The target is tagatose-6-phosphate kinase from Halobacteroidaceae.

Target sequence: MIITVTLNPAVDKTIYVEDFKLGNLNRIKEVRKDPGGKGINVSKVVAKLGSKTVALGFLGGSSGEFVANSLNDSPIRDQFIRLEGETRTNLKMIDTITGQETEINEPGAKVKQKDLRRLENRLLDTVGTDDFVVLTGSLPPGVPQDIYAKLINQVQASGSKVILDTSGQPLVEGLKSKPYLIKPNLEELEVLVGKKLNSLEEVIKAGQKLQQEGVTVVVISLGASGSLVISKQSILHAQPPKVEVASTVGAGDTLVGALAVKLTAGSLKEAIRYATAASANSVAQSGTQVCNKEGVKELLKQVNIIDKSIKIVS

Starting binder: MTIQERVDKGIEEKDEHLIEIFNDAINEAFEQGDEELLKELLVKLFDQYGSDPEFRAKFYASLR

Backbone model:
Amino acid sequence: MIITVTLNPAVDKTIYVEDFKLGNLNRIKEVRKDPGGKGINVSKVVAKLGSKTVALGFLGGSSGEFVANSLNDSPIRDQFIRLEGETRTNLKMIDTITGQETEINEPGAKVKQKDLRRLENRLLDTVGTDDFVVLTGSLPPGVPQDIYAKLINQVQASGSKVILDTSGQPLVEGLKSKPYLIKPNLEELEVLVGKKLNSLEEVIKAGQKLQQEGVTVVVISLGASGSLVISKQSILHAQPPKVEVASTVGAGDTLVGALAVKLTAGSLKEAIRYATAASANSVAQSGTQVCNKEGVKELLKQVNIIDKSIKIVS
Amino acid sequence: MTIQERVDKGIEEKDEHLIEIFNDAINEAFEQGDEELLKELLVKLFDQYGSDPEFRAKFYASLR
């Protein structure tokens, strides 16, 4: 079972404006609303890949119902806690003349301690031995910076494995509880180790340090350059196939979902190959699509992985 | 022009598409099974990342 937790979901509202004029009346040419939330995206990917998934987190108000209704298109079990507050809206303005994108994000509905306890209880009632729990995304107001650390301790004590994919202080705090897998990008990795990393050797050593301190798998994302995957047994470089990029939105969430699907039954090498193919398929998709089984299958044999053969030139 | 020469030219000229040049070169080296070239390209990529603040900023932006 793959369980996702989205503490700060959103309605992603994209507006299209021609030649935006700051300080003046502007008229929207087109409006698009999409359900948002990194853990929700992960559950949608898991469902598309044919695995069972439960989505947990916080939703509220009419915006929350919009997000909840988007789950009905997929075999996702909705276990969200309903808040009195309204699920946030994240505004993205696209100027169709200049190509400029501007984002204005709401903070989210305030979460009360009683709501946190309800979430914790529901998560612990849902999770079973050998399940994967994906903790991902930003925190809403009222949620302590160490909430992921607390959830990791509770969930992993029950025999489940946590994938933590967040940034900033929640990542720093969550790392203390030794999640099974983290997926930092290079900038996030530098935050975790408290310094700039100026060479491949330094990047690999940083990932190995985190692994030695208790994280079983460190996946360092390099964007289009693939990923470095560090475990006790290996250092892998996974290179995605070249695809025509339609949108990079959700590529990281697709990687996480596909990893979770394959780590339940396969080796790490098999899982990262599958996840790399799924992420490449997702970036080739336009609009609201993330990935699909047939597209992943077509790309799988085009993923290349180098094992232990990458050495630091001294 | 070899794969390595294309990368070196992009570095020298401060090509605005240098990240794409690196990614294409890495893919080509990987398809050729040239593990020594692949290792060299990754080292050069991170050397640019470490030594060039403008490249570093573009690389961070590409990680989104």

Every structure and effect described here is a prediction, and none rests on a binding measurement.

The first variant is Y49I, in binder helix 3, where the tyrosine lies against target L186 and hydrogen-bonds to target E190. The substitution is predicted to improve binding, so this variant becomes the reference, the design that subsequent variants are built on and compared with. I49 only grazes L186 and cannot make the hydrogen bond, but binder Y60 gains packing against both L186 and E190. A smaller residue at 49 may let Y60 settle more closely onto that target helix.

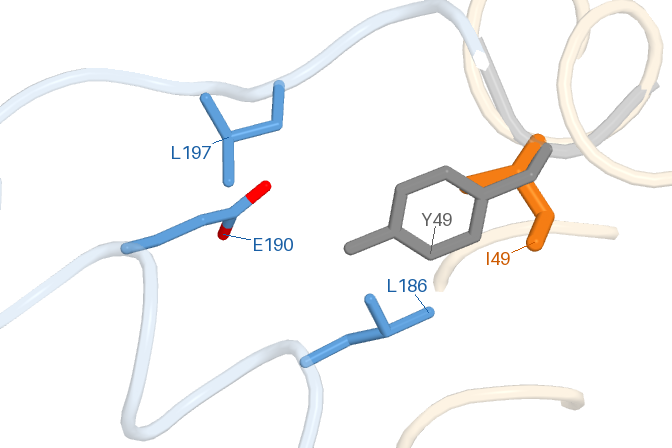
Y49I beside target L186, E190 and L197, with the old side chain in gray, the new one in orange and target residues in blue. Dashes in these pictures mark polar contacts in a single prediction; some don't hold up in repeat predictions, and the text doesn't count them.

F30K changes a helix 2 phenylalanine that covers the target strand residues H237, Q239, N304 and I306. It is predicted to destabilize the complex severely, and F30 stays. No reliable binding arrangement emerges, so there are no new contacts to interpret. Presumably a flexible, charged lysine is a poor replacement for a broad ring on this surface, and shielding its charge from water would be costly.

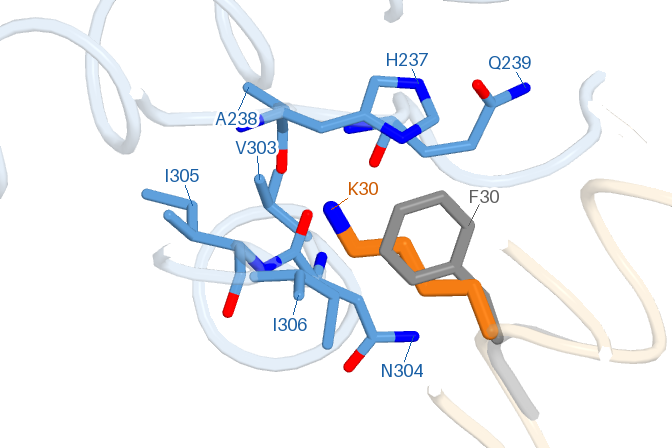
F30K overlaid on the reference pose, with target H237, Q239, N304 and I306 among the residues shown.

In helix 3, binder F46 sits among target L186, S199, L200, V203 and L222, a largely hydrophobic pocket. F46L keeps the side chain nonpolar while removing the ring. This is predicted to be very harmful, and the reference is unchanged. The variant cannot be placed on the target with confidence. Hydrophobicity alone seems insufficient here, perhaps because leucine cannot reach as many walls of the pocket.

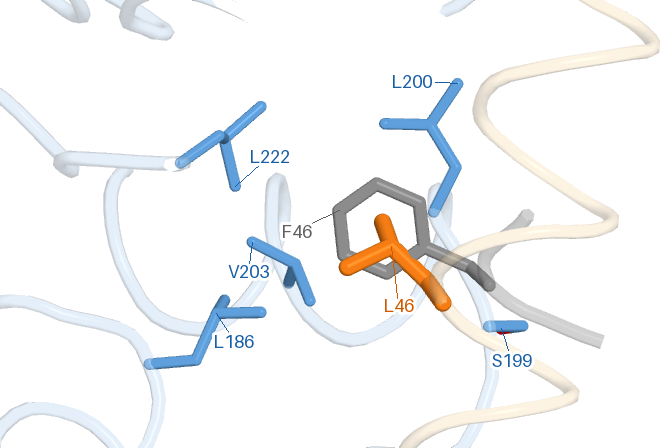
F46L among target L186, S199, L200, V203 and L222.

One turn away, L42F puts a ring in place of a binder leucine that rests against target L200 and H237. The substitution is predicted to impair binding greatly and is set aside. With no dependable model of the complex, the reason is a guess, but the larger, stiffer side chain may not fit the space that leucine occupies.

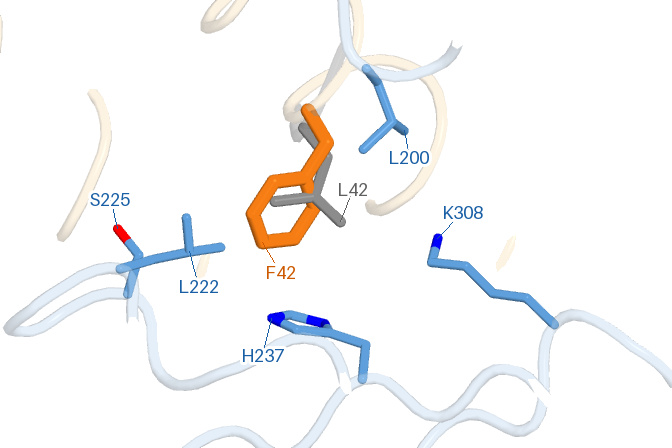
L42F with target L200, L222, S225, H237 and K308.

G50E adds an acidic side chain to binder helix 3, at a glycine that just brushes target N198. It is predicted to be strongly destabilizing, and the glycine is kept. The bound position becomes uncertain. Glutamate usually suits a helix better than glycine does, so the likelier problem is at the interface: there may be little room beside the target loop, particularly for a charged group.

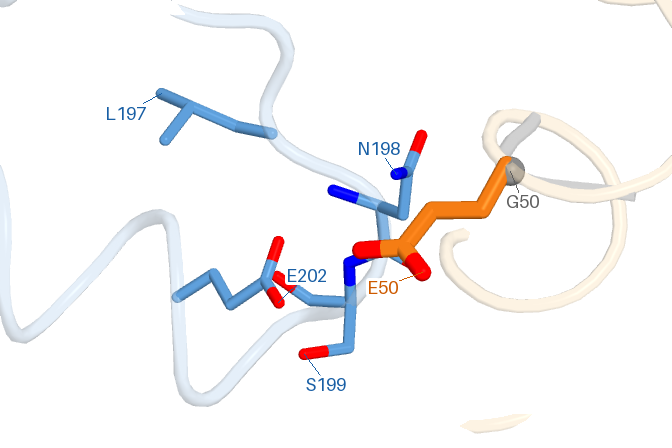
G50E overlaid on the reference pose, near target L197, N198, S199 and E202.

Binder D47 makes light contact with the same target loop, at N198 and S199, and D47Y exchanges its small acidic group for a large aromatic one. The variant is predicted to impair binding severely and is dropped. It yields no trustworthy complex, and the faint contacts of D47 do not explain so large an effect. Either the added bulk or the lost charge could be responsible.

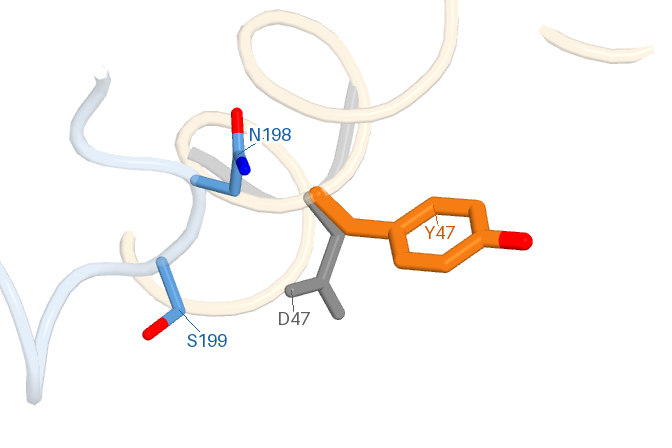
D47Y overlaid on the reference pose, beside target N198 and S199.

L42T returns to the binder leucine that meets target L200 and H237, this time with a smaller, partly polar residue. It is predicted to be very harmful, so L42 remains. Here too the binder has no well-defined placement. Threonine offers less nonpolar surface and is less comfortable in a helix. Taken with L42F, this suggests that the site needs something close to leucine in both size and shape.

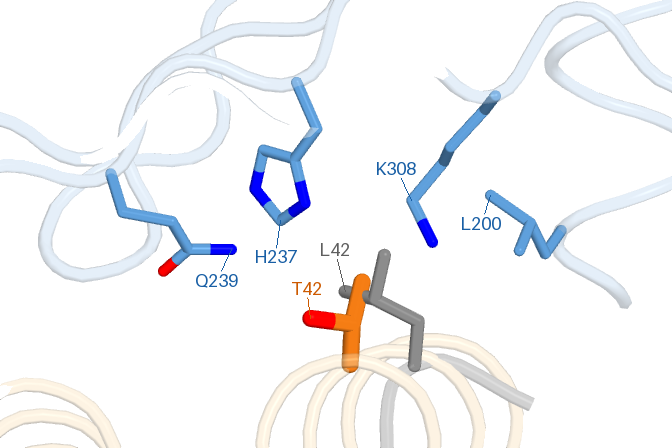
L42T with target L200, H237, Q239 and K308.

I49V trims one carbon from the binder isoleucine that lightly touches target L186. The substitution is predicted to impair binding, and the reference keeps I49. Valine makes glancing contact with target L186 and L197, which does little to explain the difference. Since both tyrosine and valine fare worse, isoleucine may offer a useful intermediate size.

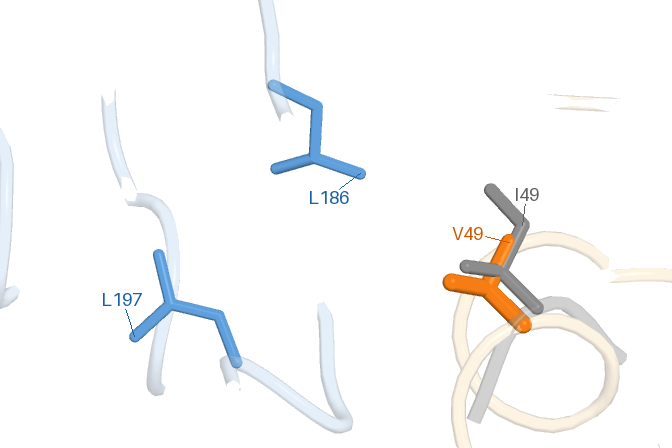
I49V next to target L186 and L197.

F46V places a short, branched side chain where the binder's ring contacts target L186, S199, L200, V203 and L222. It is predicted to destabilize the complex greatly and is not kept. No convincing bound structure results. As with leucine, the probable cost is an underfilled pocket, and valine's weaker preference for helices could add to it.

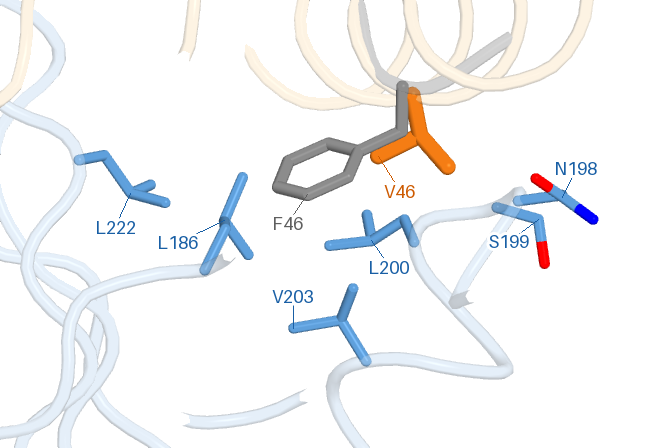
F46V overlaid on the reference pose, among target L186, N198, S199, L200, V203 and L222.

With F46H, the same target pocket is offered a ring again, though a smaller and more polar one. This is predicted to be highly harmful, leaving the reference as it is. The modelled placement is too uncertain to give contacts. A flat ring is apparently not enough, possibly because histidine's nitrogens need hydrogen-bond partners that the surrounding leucine and valine side chains cannot supply.

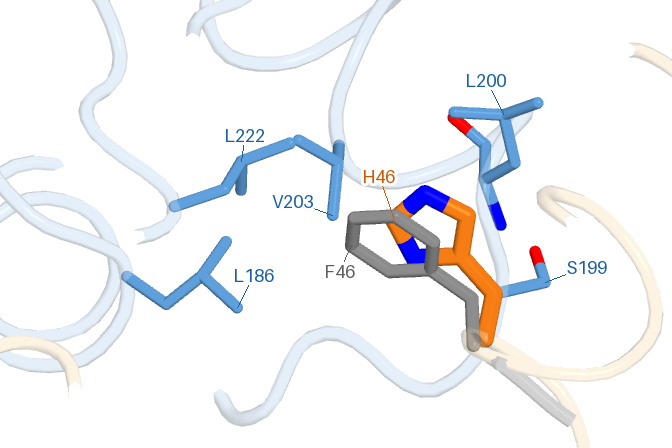
F46H overlaid on the reference pose, with target L186, S199, L200, V203 and L222.

F46Q swaps that phenylalanine, with its contacts to target L200, V203 and their neighbors, for a flexible amide. The variant is predicted to impair binding sharply, and F46 is retained. Once more there is no credible docked arrangement. Leucine, valine, histidine and glutamine all provide less nonpolar surface than phenylalanine, which is the simplest explanation for their shared outcome.

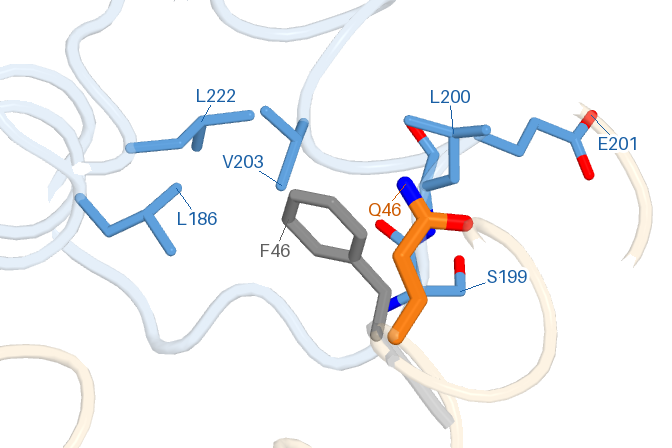
F46Q overlaid on the reference pose, with target L186, S199, L200, E201, V203 and L222.

K39L alters a lysine in binder helix 3 that has no consistent contact with the target. It is predicted to stabilize the complex, and K39L/Y49I becomes the reference. The leucine makes light contact with target L200, K308, K311 and I312. It may help by adding nonpolar surface at the edge of the interface, by removing a positive charge near the target's lysines, or both.

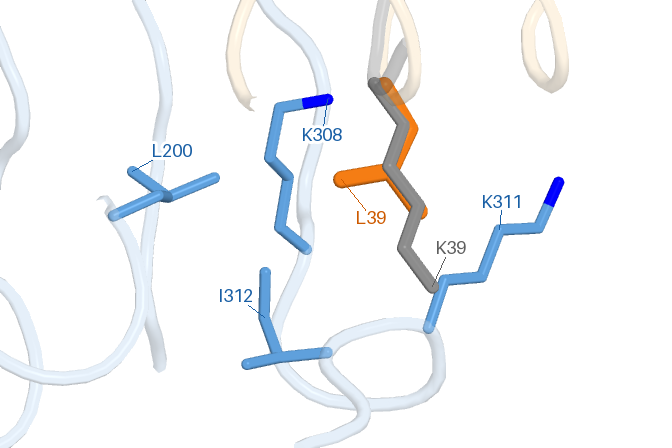
K39L near target L200, K308, K311 and I312.

The adjacent binder residue, L38, leans on target I306, and L38A cuts it back to a methyl group. This is predicted to improve binding greatly, making L38A/K39L/Y49I the reference. A38 hardly reaches I306, and the gains appear over in helix 2. Binder N23 trades its packing against target A224 for a hydrogen bond to that residue's backbone, binder N27 gains a hydrogen bond to the backbone of target P240, and binder D24 now packs against target K242. Removing bulk at 38 plausibly lets helix 2 seat better against these loops.

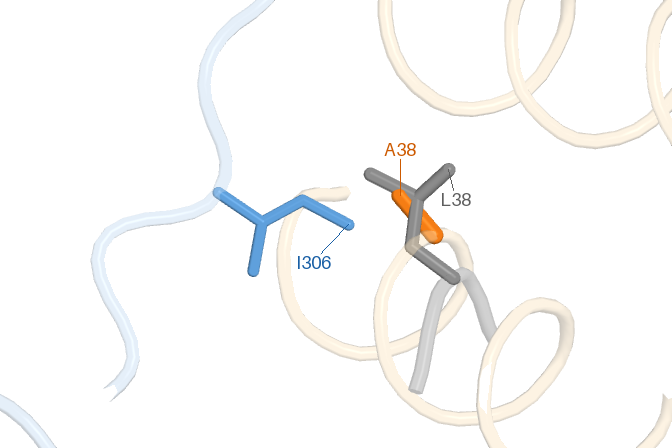
L38A beside target I306.

G50Q puts a neutral amide at the binder glycine that skims target N198. It is predicted to be harmful, so G50 stays. The glutamine does pack against N198, but binder R56 loses its hydrogen bonds to N198 and the backbone of target L197, and binder F46 loses contact with target L228. The new contact seems to displace more useful ones. Crowding would account for both substitutions at 50, with charge perhaps adding to glutamate's larger penalty, although the two were made on different references.

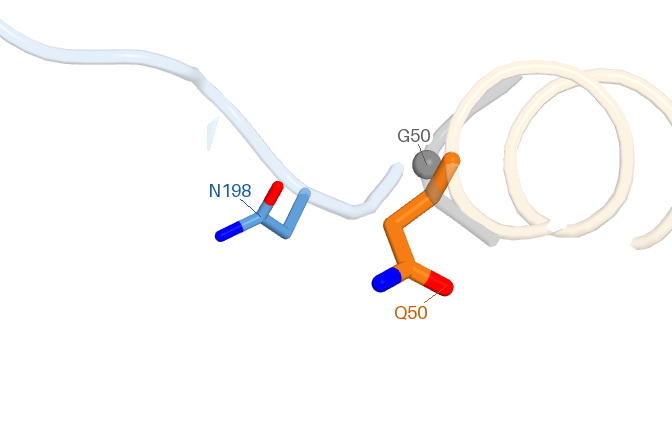
G50Q beside target N198.

The best design overall is L38A/K39L/Y49I. It is predicted to bind far better than the starting binder, and its interface is modelled with confidence.

Final binder: MTIQERVDKGIEEKDEHLIEIFNDAINEAFEQGDEELALELLVKLFDQIGSDPEFRAKFYASLR

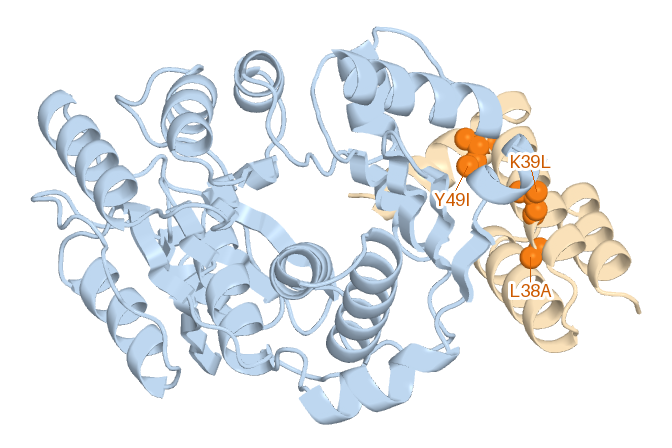
The whole final complex, with the target in pale blue, the binder in pale orange and the side chains at L38A/K39L/Y49I as orange spheres.

For this target, the predictions favor a closely fitted hydrophobic center. Binder F46 fills the pocket formed by target S199, L200, V203, L222 and L228, binder L42 meets target L200, H237 and I306, and binder F30 covers the target strand from N304 to I306. Phenylalanine at 46 and leucine at 42 are strongly preferred to every alternative tried. The same holds for phenylalanine at 30, though it is compared only with lysine. Around this center, the binder does best with modest nonpolar residues: alanine at 38, leucine at 39, which lies against target I306 in the final model, and isoleucine at 49, against target L186.

Polar contacts flank the center in the model, although no variant tests these positions directly. In binder helix 2, E20 and D24 form salt bridges with target K242, while N23 and N27 hydrogen-bond to the target's loop backbone. In binder helix 4, R56 and Y60 both engage target E190, and R56 also bonds to target L197 and N198.

The predictions argue against smaller or more polar residues at binder position 46, phenylalanine or threonine at 42, lysine at 30, tyrosine in place of D47 and long side chains in place of G50. They also favor judging a substitution across the whole interface, since giving up a local contact at 38 or 49 comes with gains elsewhere, while adding one at 50 comes with losses.